A tyrosine just ahead of a short lysine-histidine-serine loop was the landmark of the site, touched by both helices of the starting 67-residue minibinder. It belongs to the target, the inhibitor I9 domain of the Arabidopsis thaliana subtilisin-like protease SBT5.6. All structures and outcomes here were computed, and no affinity was measured.

Target sequence: VYIVYFGEHKGDKAFHEIEEHHHSYLQSVKESEEDARASLLYSYKHSINGFAAELTPDQASKLEKLAEVVSVFKSHPRK

Starting binder: SMAEIRRLGAEIADLQTRAGAELRLLARQKRDPGSMTAEERQQTMDRVIALFARLLDVQEAHRRALQ

Predicted structure:
Amino acid sequence: VYIVYFGEHKGDKAFHEIEEHHHSYLQSVKESEEDARASLLYSYKHSINGFAAELTPDQASKLEKLAEVVSVFKSHPRK
Amino acid sequence: SMAEIRRLGAEIADLQTRAGAELRLLARQKRDPGSMTAEERQQTMDRVIALFARLLDVQEAHRRALQ
């Protein structure tokens, strides 16, 4: 699992707009819209603007290069 | 149970708040590398990773409790 962090919320977007942005970023590195949806685990919309998703290292590297992406790092549940 | 669902939701909110604070420090370090030492940066990253590991566990438990 990778965490993709976009920084602080700008404060002028509704939660559904934030979620749509997360989906659009996933779609940019996935082979299909269906694969992008299946890979999204959690969308963070409150104190964190970011998402948790199943990514390959290559896909994570591609996202990390995007201007709006502040950080990409691997994490996993302890169990 | 409704009590367990509320407890897990509160923990999720708390973990997100704590992780967000740490992430803002790392974002600042990226813009201003002198804002923390390499050791401080590593310690901050270690805390972020631990917070997200716990957050993912609690989010999964919360999701299961809602089923």
């Amino acid at each position: 699992v990778y965490i993709v962090y976009f920084g602080e919320h700008k404060g002028d977007k509704a939660f559904h707009e934030i979620e749509e942005h997360h989906h659009s970023y996933l779609q940019s590195v996935k082979e299909s819209e269906e694969d992008a949806r299946a890979s999204l685990l959690y969308s963070y919309k409150h104190s964190i603007n970011g998402f948790a998703a199943e990514l390959t290292p290559d896909q994570a590297s591609k996202l990390e290069k995007l201007a709006e992406v502040v950080s990409v790092f691997k994490s996993h549940p302890r169990k | 149970s409704m009590a367990e669902i509320r407890r897990l939701g509160a923990e999720i909110a708390d973990l997100q708040t704590r992780a967000g604070a740490e992430l803002r420090l790392l974002a600042r370090q990226k813009r201003d590398p002198g804002s923390m030492t390499a050791e401080e940066r590593q310690q901050t990253m270690d805390r972020v990773i631990a917070l997200f590991a716990r957050l993912l566990d609690v989010q999964e438990a919360h999701r299961r409790a809602l089923q």

That tyrosine, Y44, joined the target's I3, Y5, I48 and F73 in a hydrophobic patch covered by binder residues including L23 and F52. Each step mutated the binder and was compared with the best design so far, with only improvements carried forward.

In the first step, F52→L in helix 2 lowered predicted affinity. The phenylalanine had touched the target's I3, Y44, I48 and F73, whereas leucine reached only I3 and F73. The smaller side chain probably left the patch underfilled.

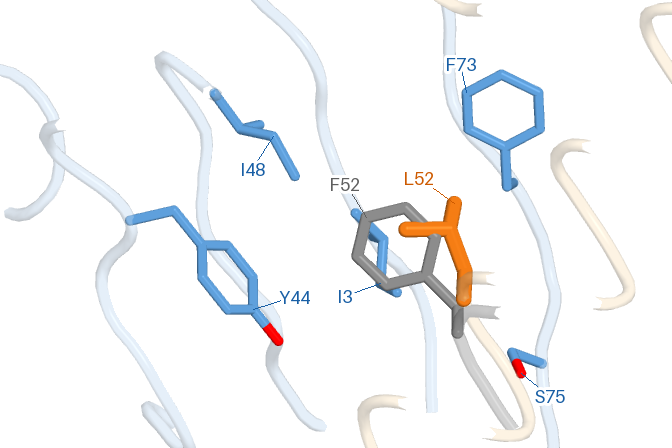
F52→L near the target's I3, Y44, I48 and F73, with the old side chain gray, the new one orange and target residues blue. In every panel, a dashed line is a polar contact in that particular model; the text goes by what most predictions agree on, which may be fewer bonds.

Q59→R, farther along helix 2, was predicted to destabilize the complex severely. Glutamine had rested against the target's Y42 and Y44 and hydrogen-bonded to Y44. With arginine, no reliable binding mode emerged, perhaps because a long, charged side chain could not fit against the two rings.

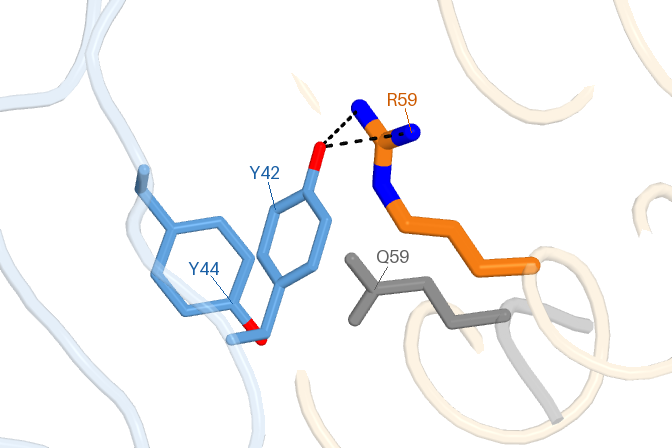
Q59→R beside the target's Y42 and Y44.

With Q16→D + T17→I + I49→D, predicted affinity rose. In helix 1, Q16 had touched the target's Y44 and made a backbone hydrogen bond with S47, while D16 bonded to the target backbone at K45, H46, S47 and I48. A carboxylate is well suited to gathering a loop's amide groups in this way. Binder positions 17 and 49 only grazed the target before and after. The loop bonds were a plausible source of the gain, although no mutation was isolated. This became the best design so far.

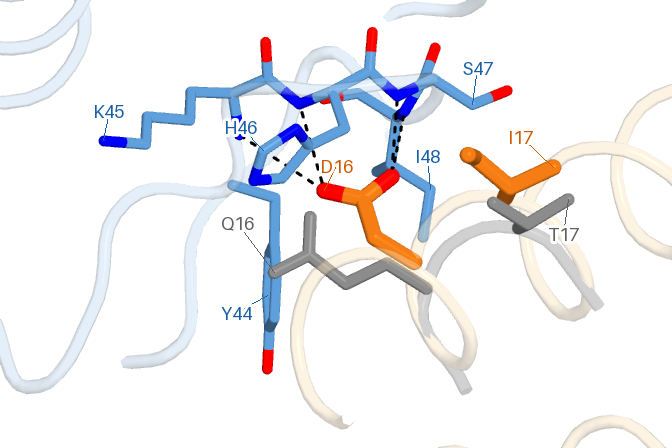
Q16→D + T17→I at the target segment from Y44 to I48.

A13→R + D16→E + Q59→N left predicted affinity essentially unchanged. R13 touched the target's H46 as alanine had, and E16 retained the loop's backbone bonds while adding contact with Y44. N59 kept the hydrogen bond to the target's Y44 but packed only against Y42. The main interactions survived, and the set was not carried forward.

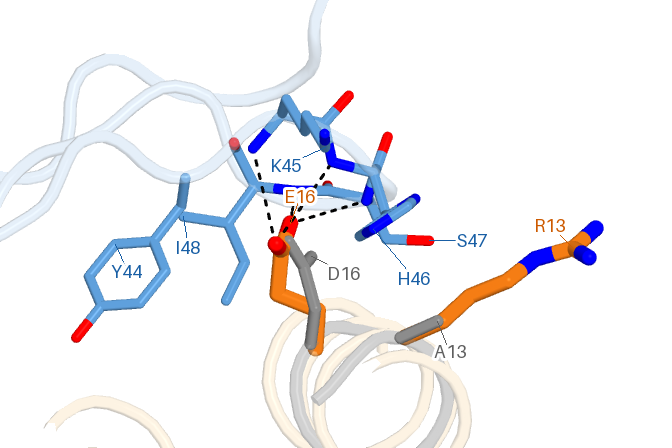
D16→E + A13→R beside the target's Y44, K45, H46, S47 and I48.

Next came A13→T + D16→L + L56→F, and predicted affinity fell steeply. No dependable complex was modelled. Leucine could not replace the side-chain hydrogen bonds of D16, and phenylalanine may have crowded the space that L56 had filled among the target's V1, Y42, S75, H76 and P77. The individual effects could not be separated.

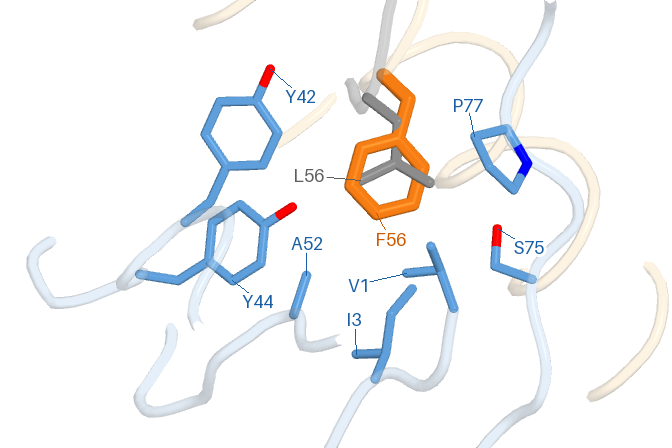
L56→F among the target's V1, Y42, S75 and P77.

F52→L, now in the design carrying D16, was predicted to destabilize the complex greatly. The phenylalanine had still bridged the target's I3, Y44, I48 and F73, and without it the binder could not be placed with confidence. This arrangement apparently depended on the large ring.

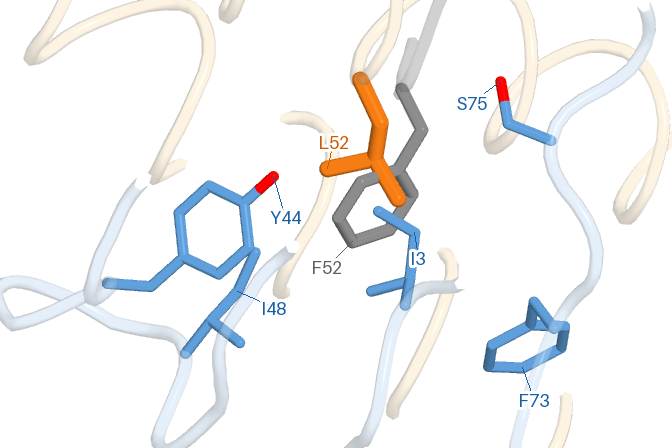
F52→L near the target's I3, Y44, I48 and F73.

R63→F, near the end of helix 2, caused a large fall in predicted affinity. Neither side chain made a persistent contact with the target. Nearby, binder L56 lost the target's S75 and H76, and binder D57 lost P77. The effect seemed indirect, and the contacts did not reveal its cause.

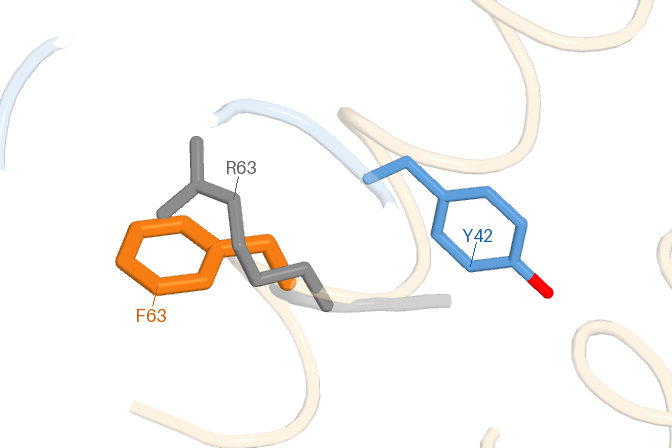
R63→F with the target's Y42.

Predicted affinity fell with D16→E alone. Glutamate bonded to the same four target backbone positions and also touched Y44, while binder R24 regained contact with the target's E8. These contacts did not explain the decline, though a longer side chain may cost more to immobilize. The other mutations in the earlier neutral set may have offset this penalty.

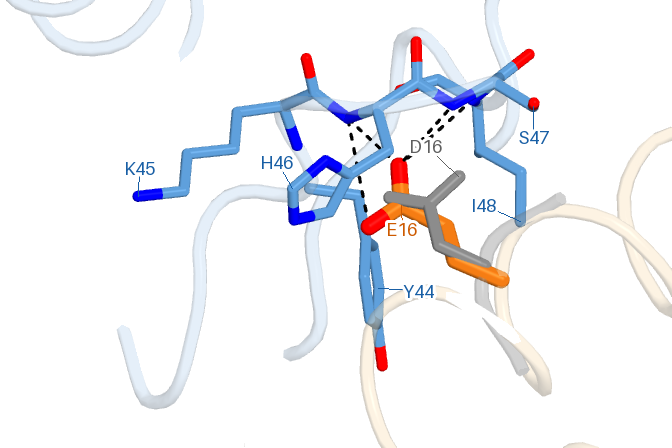
D16→E at the target segment from Y44 to I48.

K30→E, at the far end of helix 1, was predicted to stabilize the complex substantially. Lysine had hydrogen-bonded to the backbone of the target's V70, whereas glutamate bonded to S71, and the binder shifted. Binder I12 and D16 now met the target's Y42, with D16 forming a hydrogen bond there while giving up the S47 and I48 backbone. In helix 2, D49 engaged the target's S75 and H76, and F52 lay against V1, L41, A52 and P77. The gain probably reflected this whole rearrangement rather than one bond. The mutation was carried forward.

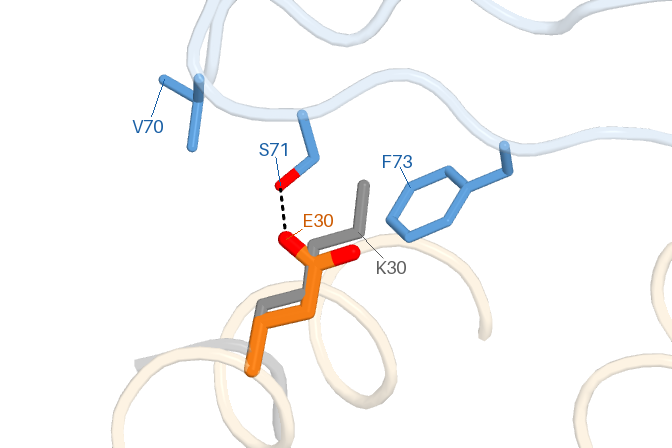
K30→E near the target's V70, S71 and F73, with the old binder superimposed on the new pose.

When D16→E was introduced into this design, predicted affinity dropped sharply. Glutamate lost the hydrogen bond to the target's Y42 and reached the S47 and I48 backbone instead. The binder moved, and its I12, I17 and A19 lost contacts with the target's Y42, H46 and Y44, respectively. The shorter aspartate seemed better able to hold the tyrosine and the loop together.

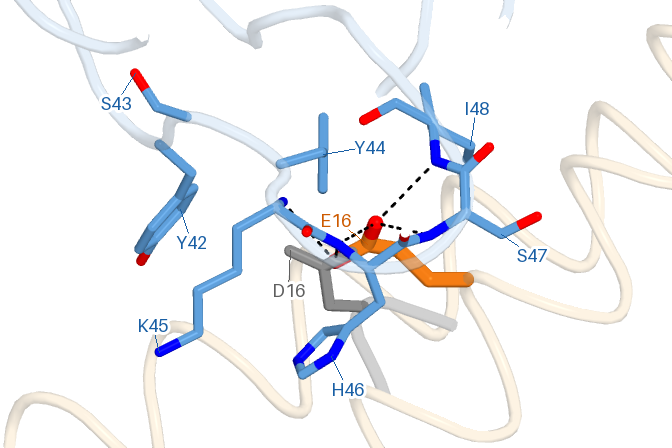
D16→E along the target segment from Y42 to I48.

D16→A + E30→S + D49→S was predicted to destabilize the complex heavily, and no credible pose remained. The three carboxylates had hydrogen-bonded to the target at Y42 and the adjacent loop, at S71, and at S75 and H76, respectively. Shortening all three probably removed too many polar anchors, though their shares were unknown.

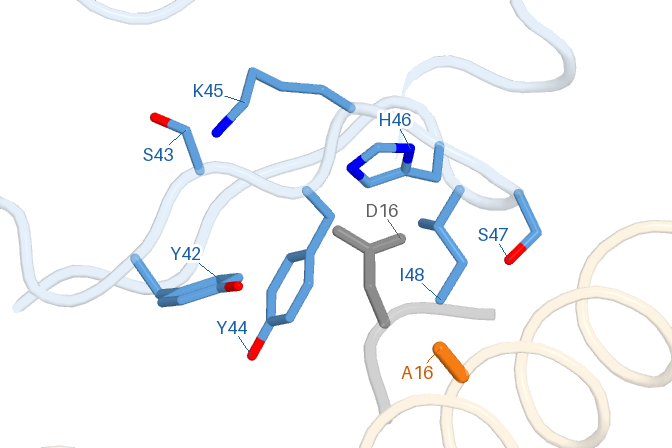
D16→A along the target segment from Y42 to I48.

Combining R31→E + L55→F + D57→A sent predicted affinity far lower. Binder R31 had only brushed the target's V70, and E31, D57 and A57 had no lasting contact. L55 had rested against both Y42 and Y44 of the target, but phenylalanine kept only Y42, and binder L56 lost the target's L41. The ring may have fitted poorly, although it was not tested alone.

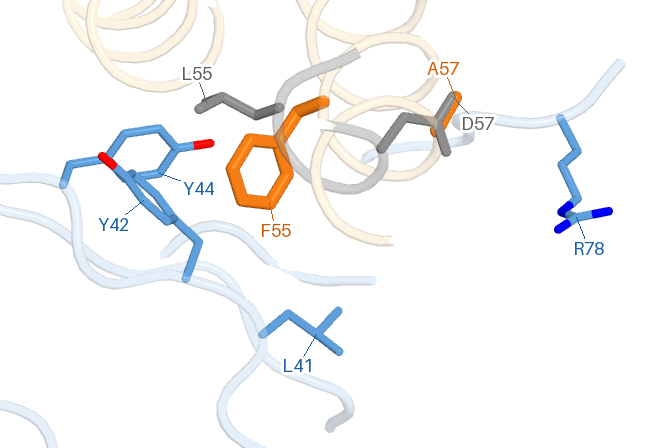
L55→F + D57→A near the target's L41, Y42, Y44 and R78.

For A19→L + F52→L + L55→P, the fall in predicted affinity was also large. Binder L19 kept alanine's contact with the target's Y44, and L52 exchanged the target's L41 and A52 for I3. P55 no longer held either tyrosine, and binder D16 lost the target's Y42. Proline, which disrupts helices, was a likely but unproven cause.

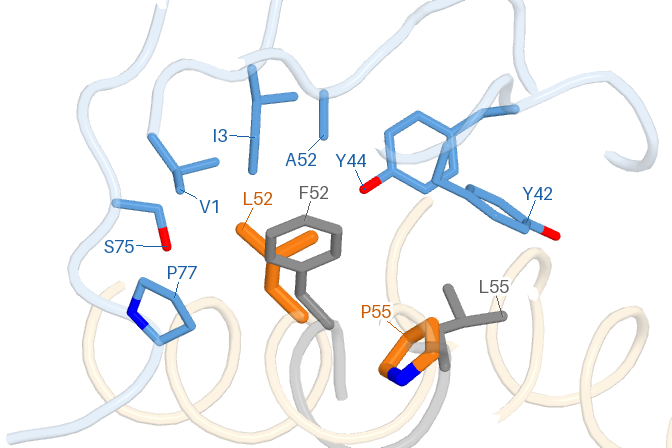
F52→L + L55→P near the target's V1, I3, Y42, Y44, A52 and P77.

L26→R in helix 1 was predicted to destabilize the complex considerably. Leucine had packed against the target's F73, which arginine hardly reached. The binder shifted, with D16 leaving the target's Y42 for the S47 and I48 backbone. A nonpolar contact with F73 therefore appeared to help maintain the newer arrangement.

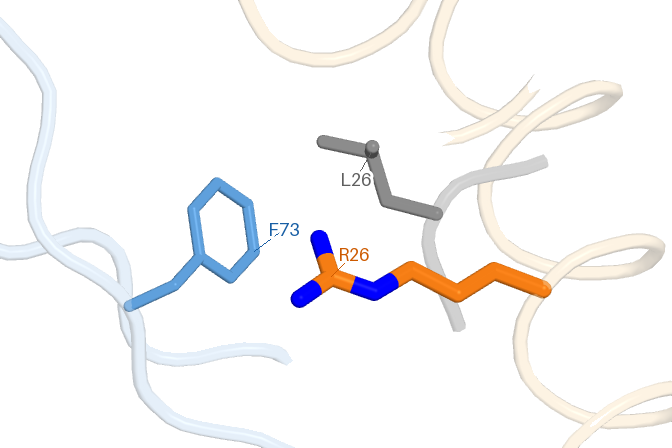
L26→R beside the target's F73.

Predicted affinity declined after A3→P + L23→I + D49→S. Binder position 3 remained outside the interface. I23 kept leucine's contacts with the target's I3, Y5 and Y44 but traded F73 for I48. S49 preserved the hydrogen bonds to the target's S75 and H76 backbone but lost the packing against them. Either change, or the proline in helix 1, could have contributed.

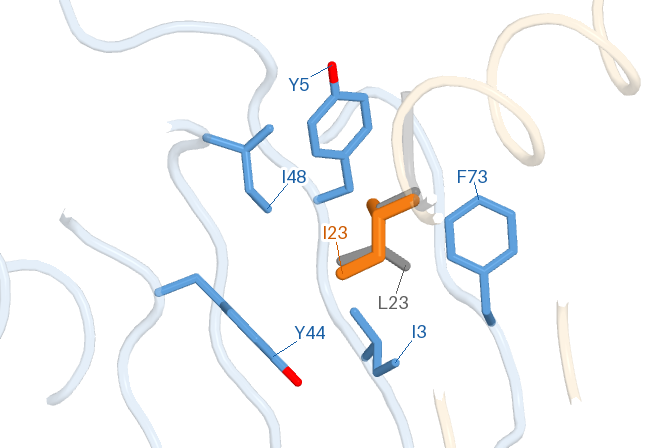
L23→I among the target's I3, Y5, Y44, I48 and F73.

D16→W + R24→P + E30→W brought a steep fall in predicted affinity and left no trustworthy model of the complex. Bulky indoles replaced two hydrogen-bonding carboxylates, while proline removed a salt bridge to the target's E8 and probably distorted helix 1. No single mutation could be blamed.

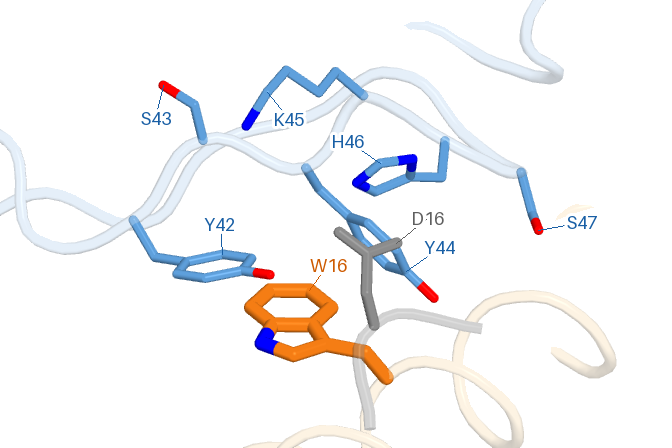
D16→W along the target segment from Y42 to S47.

D49→Q in helix 2 was predicted to destabilize the complex strongly. Aspartate had hydrogen-bonded to the target's S75 and the H76 backbone, whereas glutamine bonded only to the K74 backbone. The binder moved, and its I12 and D16 both lost the target's Y42. A short hydrogen-bonding side chain seemed to suit this spot, consistent with serine having kept both bonds.

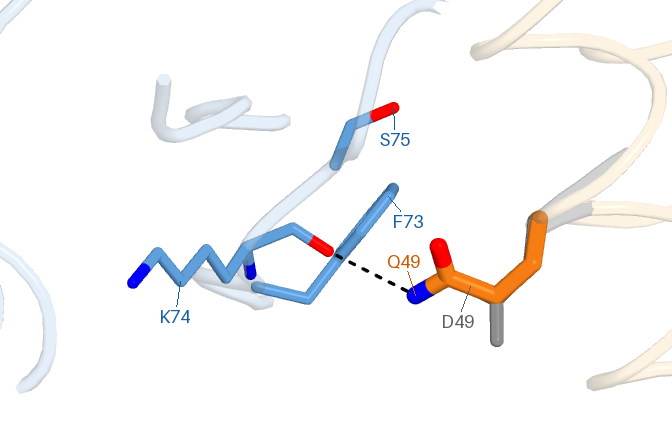
D49→Q near the target's F73, K74 and S75, with the old binder superimposed on the new pose.

F52→L, made alone in the design carrying E30, raised predicted affinity and was kept. Phenylalanine had touched the target's V1, L41, A52 and P77. Leucine retained only A52 and P77, and binder L55 lost the target's Y44, so the contacts alone did not account for the gain. However, the shift had moved this position off the hydrophobic patch where the ring had been useful, and leucine may have fitted the new surroundings with less strain. In that light, the earlier loss with A19→L + F52→L + L55→P more likely came from its other mutations.

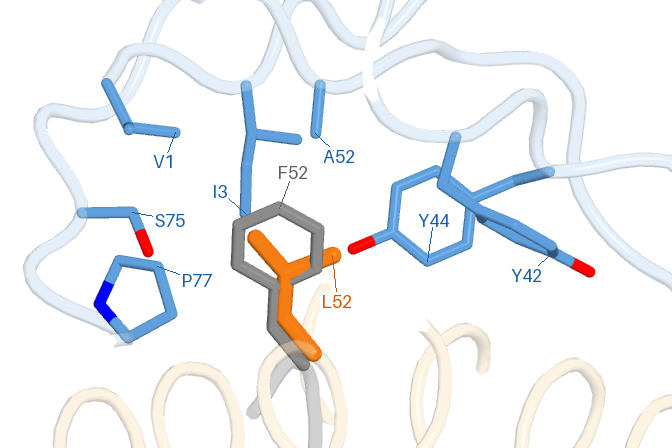
F52→L near the target's V1, I3, Y42, Y44, A52 and P77.

The best design overall carried Q16→D + T17→I + K30→E + I49→D + F52→L. Its interface was modelled with confidence, and its predicted affinity was far above that of the start.

Final binder: SMAEIRRLGAEIADLDIRAGAELRLLARQERDPGSMTAEERQQTMDRVDALLARLLDVQEAHRRALQ

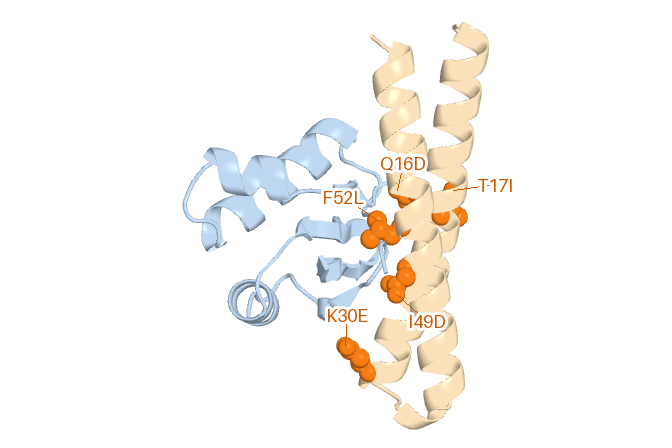
The final complex, with the target pale blue, the binder pale orange and side chains that differ from the start shown as orange spheres.

For this target, the predictions favored a hydrophobic core surrounded by well-placed carboxylates. Binder L23 covered the target's I3, Y5, Y44, I48 and F73, with L26 also against F73 and L55 against Y42. Aspartate at binder position 16 linked the target's Y42 to the K45 and H46 backbone, and glutamate at 30 bonded to S71. Aspartate at 49 engaged the target's S75 and H76 and, like binder D46, formed a salt bridge with K79, while binder R24 paired with the target's E8.

The preferred side chain at binder position 52 depended on the pose: phenylalanine over the hydrophobic patch, but leucine beside the target's A52 and P77. The predictions disfavored lengthening the aspartates at binder positions 16 and 49, arginine at 26 and, in the earlier pose, arginine at 59 and phenylalanine at 63. Every set that introduced a helical proline or stripped the carboxylate from position 16 also lowered predicted affinity.